The starting design is an antibody Fv set against the MSP domain of SCS2, a vesicle-associated membrane protein-associated protein from Saccharomyces cerevisiae. It sits mostly on the target's loops, using both its heavy chain (HC) and its light chain (LC).

Target sequence: AVEISPDVLVYKSPLTEQSTEYASISNNSDQTIAFKVKTTAPKFYCVRPNAAVVAPGETIQVQVIFLGLTEEPAADFKCRDKFLVITLPSPYDLNGKAVADVWSDLEAEFKQQAISKKIKVKYL

Starting design: VH: EVTLKESGPALVKPTQTLTLTCTFSGFGDSFNKMVAGWIRQPPGKALEWLANINFEDKKDYNPSLKNRLTISKDTSKNQVVLTMTNMDPVDTATYYCARLDKLGFAVWGQGTMVTVSS VL: DIQMTQSPSSLSASVGDRVTITCLASEDIDYRLAWYQQKPGKAPKLLIYAASYLKSGVPSRFSGSGSGTDYTLTISSLQPEDFATYYCQQGYSADETFGGGTKVEIK

Computed backbone of the complex, before any changes:
Amino acid sequence: AVEISPDVLVYKSPLTEQSTEYASISNNSDQTIAFKVKTTAPKFYCVRPNAAVVAPGETIQVQVIFLGLTEEPAADFKCRDKFLVITLPSPYDLNGKAVADVWSDLEAEFKQQAISKKIKVKYL
Amino acid sequence: EVTLKESGPALVKPTQTLTLTCTFSGFGDSFNKMVAGWIRQPPGKALEWLANINFEDKKDYNPSLKNRLTISKDTSKNQVVLTMTNMDPVDTATYYCARLDKLGFAVWGQGTMVTVSS
Amino acid sequence: DIQMTQSPSSLSASVGDRVTITCLASEDIDYRLAWYQQKPGKAPKLLIYAASYLKSGVPSRFSGSGSGTDYTLTISSLQPEDFATYYCQQGYSADETFGGGTKVEIK
């Protein structure tokens, strides 16, 4: 099976500085998968990689870089940002194309096998 | 001490291309990690957003002006550049650059007035 | 494209008055709304972010509220330095959309 972690990305003070947290995608299946990462706040995070393939038995780390704020937010600030990791089977050679270029084709063929996870964000 | 400053011509003739530069000072390495935007304000009128650029060169443009705008970033000079083609007297406005983050446009330049007339 | 309708376009008030300004979004913007104050000849100043949180240094007489499509800026007791134009701005979509502004004038 495909496993995606964590449930919550936690960014600690100072929130005025850039900081990185990690998501993990483990492909415990016997076929290559592709994934992409969507967010409700694309202007303010850098996700690396934001799409890739994961070979059978492999785990990939995804950097989720928070770009920082001009000031520390209020102590009771509720972050509403979310990330969605979506995986699809990717059994074909991409022939040098990016995952983004083939994503809709994979979706059309394999959407019933999609695995997705919502990841929440918390500021401490 | 962090500041933004707009520079460019004060007067432009109709049909000419406007080039504005925003220089970021006091940011050091942080400039490479910022989202910058351009906003304009015709005299006595409301603020109008024009464009944003992030540190990965992702660009967003006001859809009504998209065909006329180009935003770019020169990280070696800590500058963000806006180009607007085919200027018209209705484009007369104060042009601001600003830093955008999740809190909003929190840091603004002083603005530069651009008049478009023959 | 998200339209922001701000009302009133202007109002007259006296020092000490309670002032309420509203901003209506054409669709749910999930609290991604900021309020700015602008004085003549000056750049706008961010007052409130995420609908209800005060920017550092903003007096507590300013407050923001609302959800979904309807948002409100309140000044509980107007001071002489509060006579200015106020703008809302949605940050939900890739397009940053400002309201039309509300000019607050001395009565």

Numbering runs sequentially along each chain and follows no antibody scheme; residues without HC or LC belong to the target. CDR-H3 lies against Phe44, Leu69 and Thr70, while CDR-H2 reaches Cys46, Arg48 and Leu67. The LC covers the loop from Glu71 to Asp81 and meets Lys43 through CDR-L3. All structures and binding effects here are computed, and would take experiments to confirm.

## Design 1: HC 56, LC 56 and LC 96

The substitutions are HC Glu56 to Trp, LC Ser56 to Lys and LC Glu96 to Thr. HC Glu56 touches Cys46 and pairs with Arg48, LC Ser56 hydrogen-bonds through its backbone to Glu71, and LC Glu96 pairs with Lys43.

Predicted binding is about the same as for the start, which is kept. HC Trp56 lies against Cys46, Arg48, Ile65 and Leu67, LC Lys56 retains the backbone bond, and LC Thr96 only grazes Lys43. The added packing may offset the lost salt bridges.

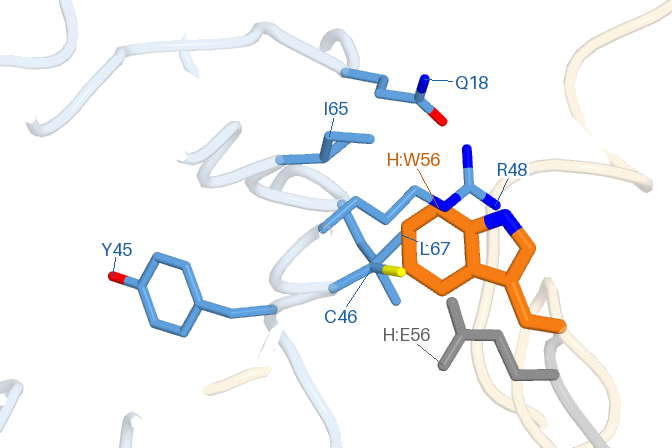
HC Glu56 to Trp, with the old side chain gray, the new one orange, and target residues including Cys46, Arg48, Ile65 and Leu67 blue. Each close-up shows one of several predicted models, with close polar atoms joined by dashes; the text follows the consensus of the predictions, so the two can differ.

## Design 2: HC 101 and LC 53

HC Asp101 to Val comes with LC Tyr53 to Ile. The aspartate rests on Leu69 and Thr70 and hydrogen-bonds to the latter's side chain and backbone. The tyrosine lies along Ala74, Asp76 and Phe77, bonding to the backbone of Asp76 and Lys78.

The modelled interaction gets far weaker, and both substitutions are dropped. The Fv cannot be placed reliably, so its new contacts are unknown. Neither new side chain can hydrogen-bond, a plausible cause, though their effects cannot be separated.

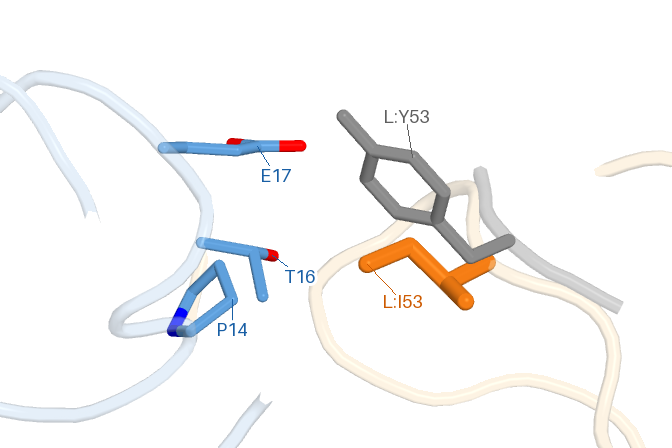
LC Tyr53 to Ile, with the old binder overlaid on the new pose near target Pro14, Thr16 and Glu17.

## Design 3: HC 54

HC Asn54 to Arg replaces a CDR-H2 residue that has no consistent contact with the target.

This design is predicted to bind more tightly and becomes the best design so far. HC Arg54 rests against Lys43, while HC Glu56 leaves Cys46. Since arginine and lysine are both positive, the benefit probably comes from the longer side chain's reach and packing.

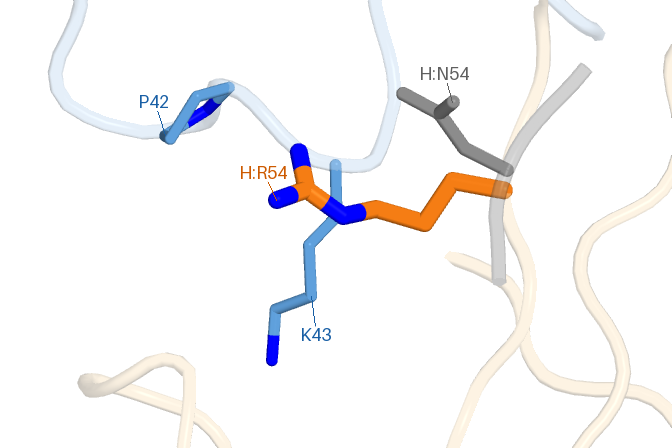
HC Asn54 to Arg beside target Pro42 and Lys43.

## Design 4: HC 33, LC 55 and LC 94

This design combines HC Lys33 to Asp, LC Lys55 to Arg and LC Ala94 to Leu. Beforehand, HC Lys33 in CDR-H1 touches Gln18, LC Lys55 in CDR-L2 forms a salt bridge with Glu71, and LC Ala94 just brushes Lys43.

The modelled interaction gets slightly stronger, and all three carry forward. HC Asp33 hydrogen-bonds to Gln18, LC Arg55 keeps the salt bridge, and LC Leu94 packs against Lys43, which also gains a bond to the backbone of LC Gly91. A snugger fit around Lys43 may help, but no substitution is tested alone.

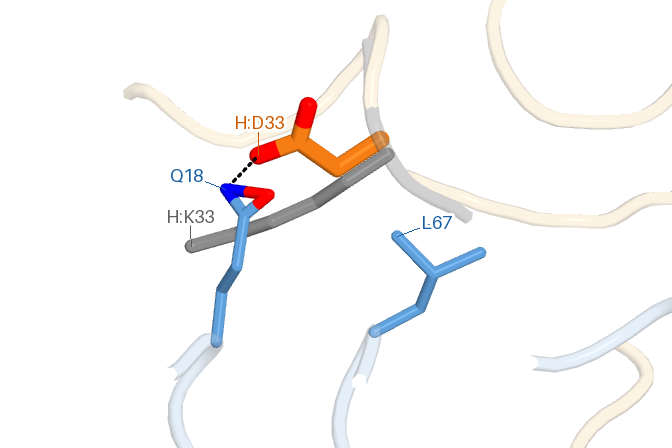
HC Lys33 to Asp near target Gln18 and Leu67.

## Design 5: HC 33 and LC 31

HC Asp33 to Lys changes the residue bonded to Gln18, and LC Tyr31 to Asp replaces a CDR-L1 ring lying against Arg80.

Predicted binding hardly moves, so the best design so far stands. HC Lys33 also hydrogen-bonds to Gln18, suggesting that this neutral partner accepts either charge. LC Asp31 scarcely reaches Arg80 and forms no salt bridge with it.

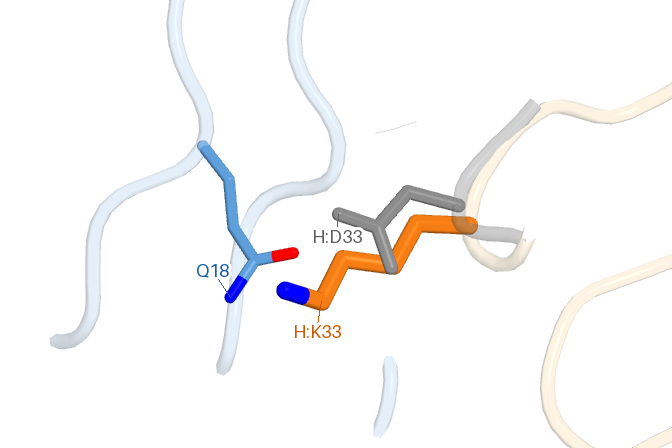
HC Asp33 to Lys beside target Gln18.

## Design 6: HC 29 and HC 103

HC Asp29 to Lys alters a residue with no regular target partner, while HC Leu103 to Gln alters one touching Leu69.

Slightly tighter binding is predicted, and both are kept. HC Lys29 still lacks a partner, but HC Gln103 hydrogen-bonds to the Glu71 backbone, and LC Arg55 gains a bond to Thr70. These polar contacts may explain the gain, although the charge reversal could also contribute.

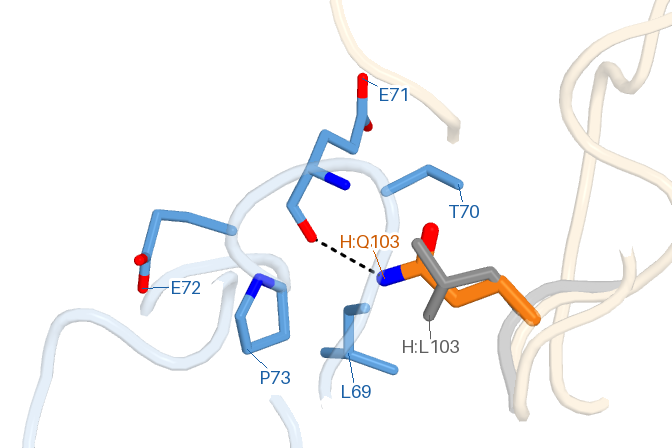
HC Leu103 to Gln along the target loop from Leu69 to Pro73.

## Design 7: HC 102 and LC 32

The substitutions are HC Lys102 to Ala and LC Arg32 to Ser. Both old residues form salt bridges with Asp81; the lysine also lies against Phe44, Phe66 and Tyr123, and the arginine bonds to Thr40.

The modelled interaction is essentially unchanged, and the pair is not adopted. HC Ala102 touches only Phe44, LC Ser32 has no lasting contact, and LC Ala50 now meets Phe77. Charge pairing with Asp81 appears dispensable here.

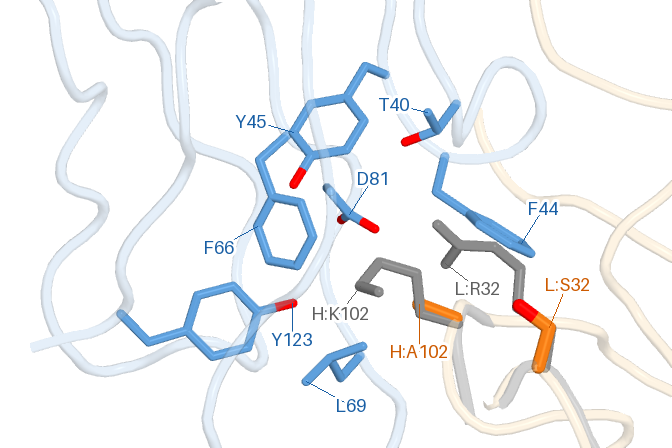
HC Lys102 to Ala and LC Arg32 to Ser among target Thr40, Phe44, Phe66, Asp81 and Tyr123.

## Design 8: HC 99, LC 55 and LC 94

HC Arg99 to Trp joins LC Arg55 to Lys and LC Leu94 to Asp. HC Arg99 touches Thr70, LC Arg55 engages Thr70 and Glu71, and LC Leu94 rests on Lys43.

Predicted binding stays level with the best design so far, which is retained. HC Trp99 still touches Thr70, LC Lys55 keeps only the Glu71 salt bridge, and LC Asp94 skims Pro42 and Lys43. New HC packing against Lys43, Phe44 and Leu67 may balance the LC's losses.

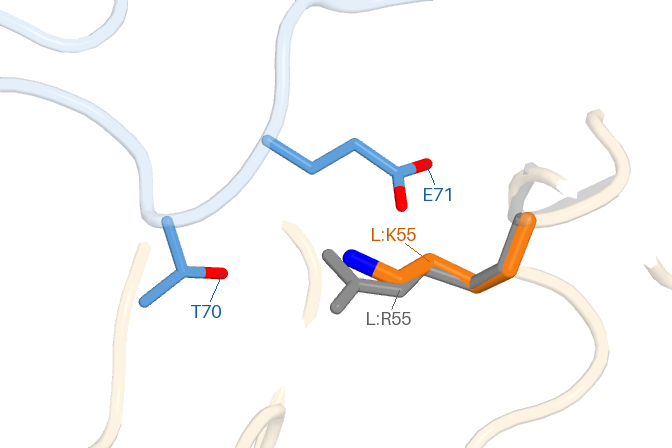
LC Arg55 to Lys beside target Thr70 and Glu71.

## Design 9: HC 29 and HC 103

HC Lys29 to Ser changes a residue without a stable contact, and HC Gln103 to Leu removes the amide bonded to the Glu71 backbone.

Little changes in the modelled interaction, and neither is kept. HC Ser29 remains unengaged, while HC Leu103 packs against Leu69 and Glu71. This position seems to accept packing in place of a hydrogen bond, consistent with the small effect in design 6.

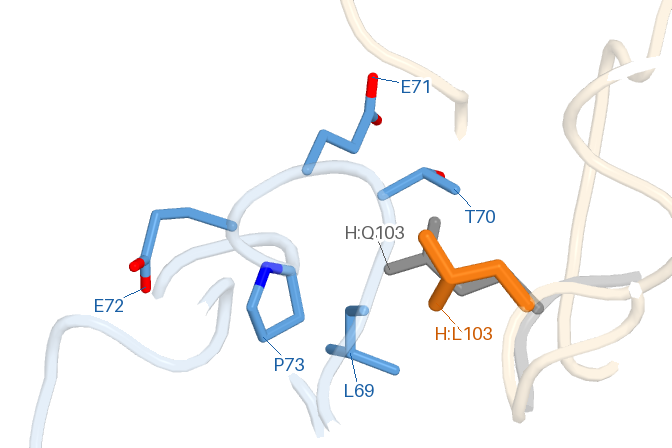
HC Gln103 to Leu along target Leu69 to Pro73.

## Design 10: HC 55, HC 102 and LC 31

This design makes HC Phe55 to Pro, HC Lys102 to Ala and LC Tyr31 to His. The phenylalanine covers Cys46 and Leu67, the lysine contacts Phe44, Phe66, Asp81 and Tyr123, and the tyrosine lies against Arg80.

It is predicted to bind slightly more tightly and becomes the best design so far. HC Pro55 preserves the contacts with Cys46 and Leu67, HC Ala102 keeps Phe44, and LC His31 adds a hydrogen bond to Arg80. LC Arg32 bonds to the Arg80 backbone and LC Ala50 meets Phe77, while HC Gln103 loses its Glu71 bond. Closer engagement of Arg80 may help, but the credit belongs to the set.

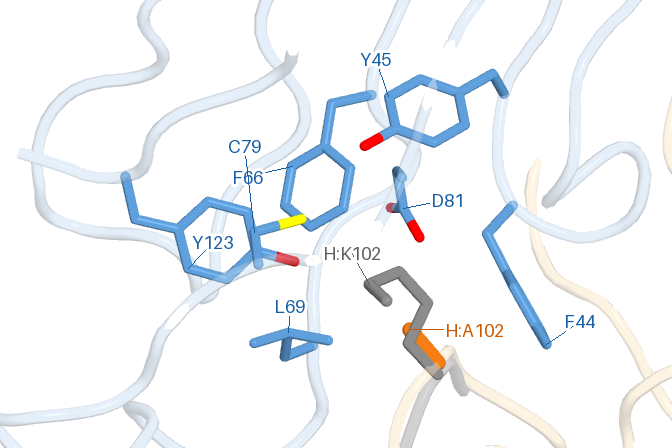
HC Lys102 to Ala among target Phe44, Phe66, Asp81 and Tyr123.

## Design 11: HC 31

HC Phe31 to Ile replaces a CDR-H1 ring that makes no sustained target contact.

The prediction shows no real change in binding, so phenylalanine stays. HC Ile31 does not engage the target either, which probably explains the result despite some shifted contacts elsewhere.

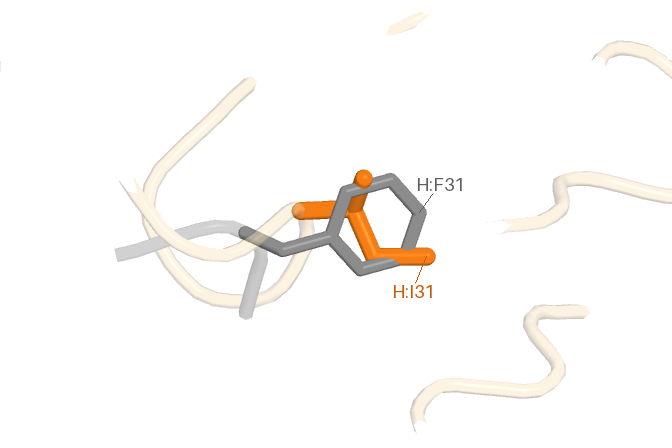
HC Phe31 to Ile, with no target residue near enough to draw.

## Design 12: HC 54, HC 102 and LC 49

The substitutions are HC Arg54 to Met, HC Ala102 to Tyr and LC Tyr49 to Ile. HC Arg54 touches Lys43 and HC Ala102 touches Phe44. LC Tyr49, a framework residue, lies against Phe77 and hydrogen-bonds to the Ala74 backbone.

The design is predicted to bind far more weakly and is set aside. HC Met54 still meets Lys43, and HC Tyr102 adds contacts with Leu69, Phe77 and Asp81, but LC Ile49 loses the backbone bond and hardly reaches Phe77. That loss is a plausible cause, though bulk at HC 102 or removal of the arginine could also matter.

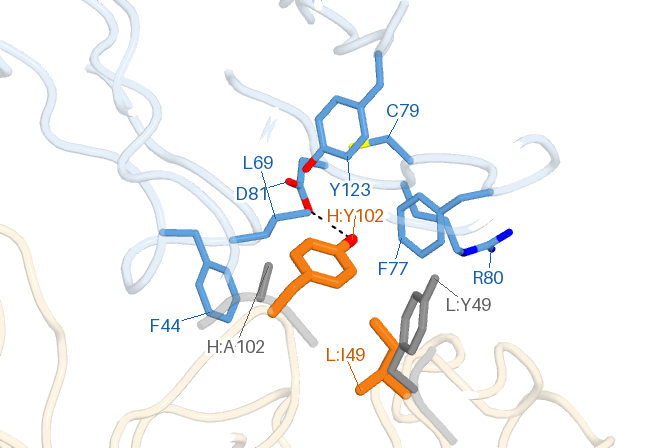
HC Ala102 to Tyr and LC Tyr49 to Ile near target Phe44, Leu69, Phe77 and Asp81.

## Design 13: HC 55, HC 100 and LC 93

HC Pro55 to Tyr accompanies HC Leu100 to Trp and LC Ser93 to Tyr. The proline sits on Cys46 and Leu67, the leucine touches Phe44, and the serine's backbone bonds to Lys43.

The modelled interaction gets much weaker, and none carries forward. HC Tyr55 contacts Tyr45 and Cys46 but leaves Leu67, HC Trp100 touches Lys43 and Phe44, and LC Tyr93 keeps the backbone bond. Meanwhile LC Arg32 loses its bonds to Arg80 and Asp81, and LC Ala50 leaves Phe77. Together, the larger rings may nudge the LC out of position.

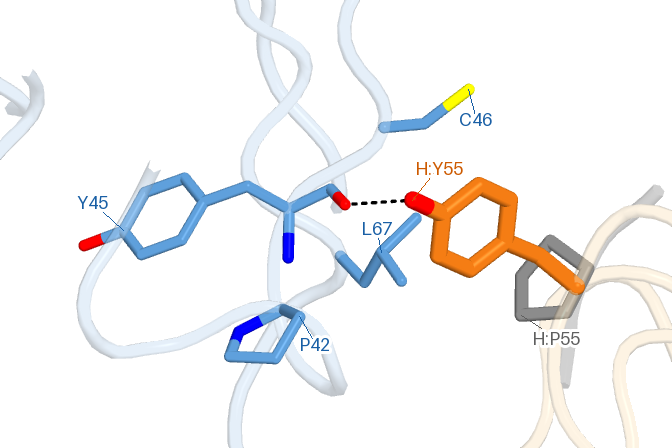
HC Pro55 to Tyr near target Pro42, Tyr45, Cys46 and Leu67.

## Design 14: HC 58, LC 32 and LC 55

This design combines HC Lys58 to Asp, LC Arg32 to Asn and LC Arg55 to Trp. HC Lys58 grazes Asn50, LC Arg32 engages Thr40, Arg80 and Asp81, and LC Arg55 bonds to Thr70 and pairs with Glu71.

Weaker binding is predicted, leaving the best design so far in place. HC Asp58 and LC Asn32 have no persistent contacts, while LC Trp55 rests on Thr70 and Glu71 without the polar bonds. LC Ser56 also loses its Glu71 bond. Because design 7 tolerates losing LC Arg32, disruption at Glu71 seems the likelier cause, though it is not isolated.

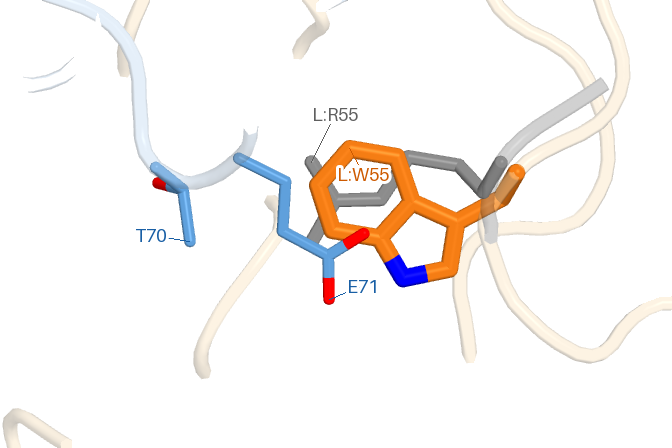
LC Arg55 to Trp beside target Thr70 and Glu71.

## The best design and what the target favors

Design 10 is best overall, with a confidently modelled interface and far tighter predicted binding than the start. Its new residues are HC Lys29, HC Asp33, HC Arg54, HC Pro55, HC Ala102, HC Gln103, LC His31, LC Arg55 and LC Leu94.

Final design: VH: EVTLKESGPALVKPTQTLTLTCTFSGFGKSFNDMVAGWIRQPPGKALEWLANIRPEDKKDYNPSLKNRLTISKDTSKNQVVLTMTNMDPVDTATYYCARLDAQGFAVWGQGTMVTVSS VL: DIQMTQSPSSLSASVGDRVTITCLASEDIDHRLAWYQQKPGKAPKLLIYAASYLRSGVPSRFSGSGSGTDYTLTISSLQPEDFATYYCQQGYSLDETFGGGTKVEIK

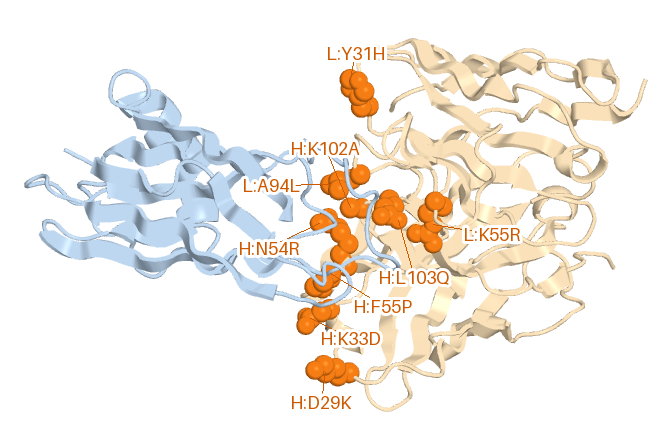
The whole final complex, with the target pale blue, the binder pale orange and side chains that differ from the start as orange spheres.

The predictions favor a binder that hydrogen-bonds along the target loop from Thr70 to Arg80. That means aspartate at HC 101 for Thr70, a positive side chain at LC 55 for Glu71, and tyrosines at LC 49 and LC 53 that pack against Phe77 while bonding to nearby backbone. These preferences are inferred from combined substitutions; the only isolated gain is arginine at HC 54, reaching Lys43. Modest nonpolar side chains at HC 100 and HC 102 suffice for Phe44, as does proline at HC 55 for Cys46 and Leu67.

Salt bridges to Lys43, Arg48 and Asp81 appear replaceable, and HC 33 and HC 103 accept varied chemistry. The predictions disfavor combinations that swap the loop's polar partners for hydrophobic residues or add several large rings around Lys43 and Phe44, even when those rings make new contacts.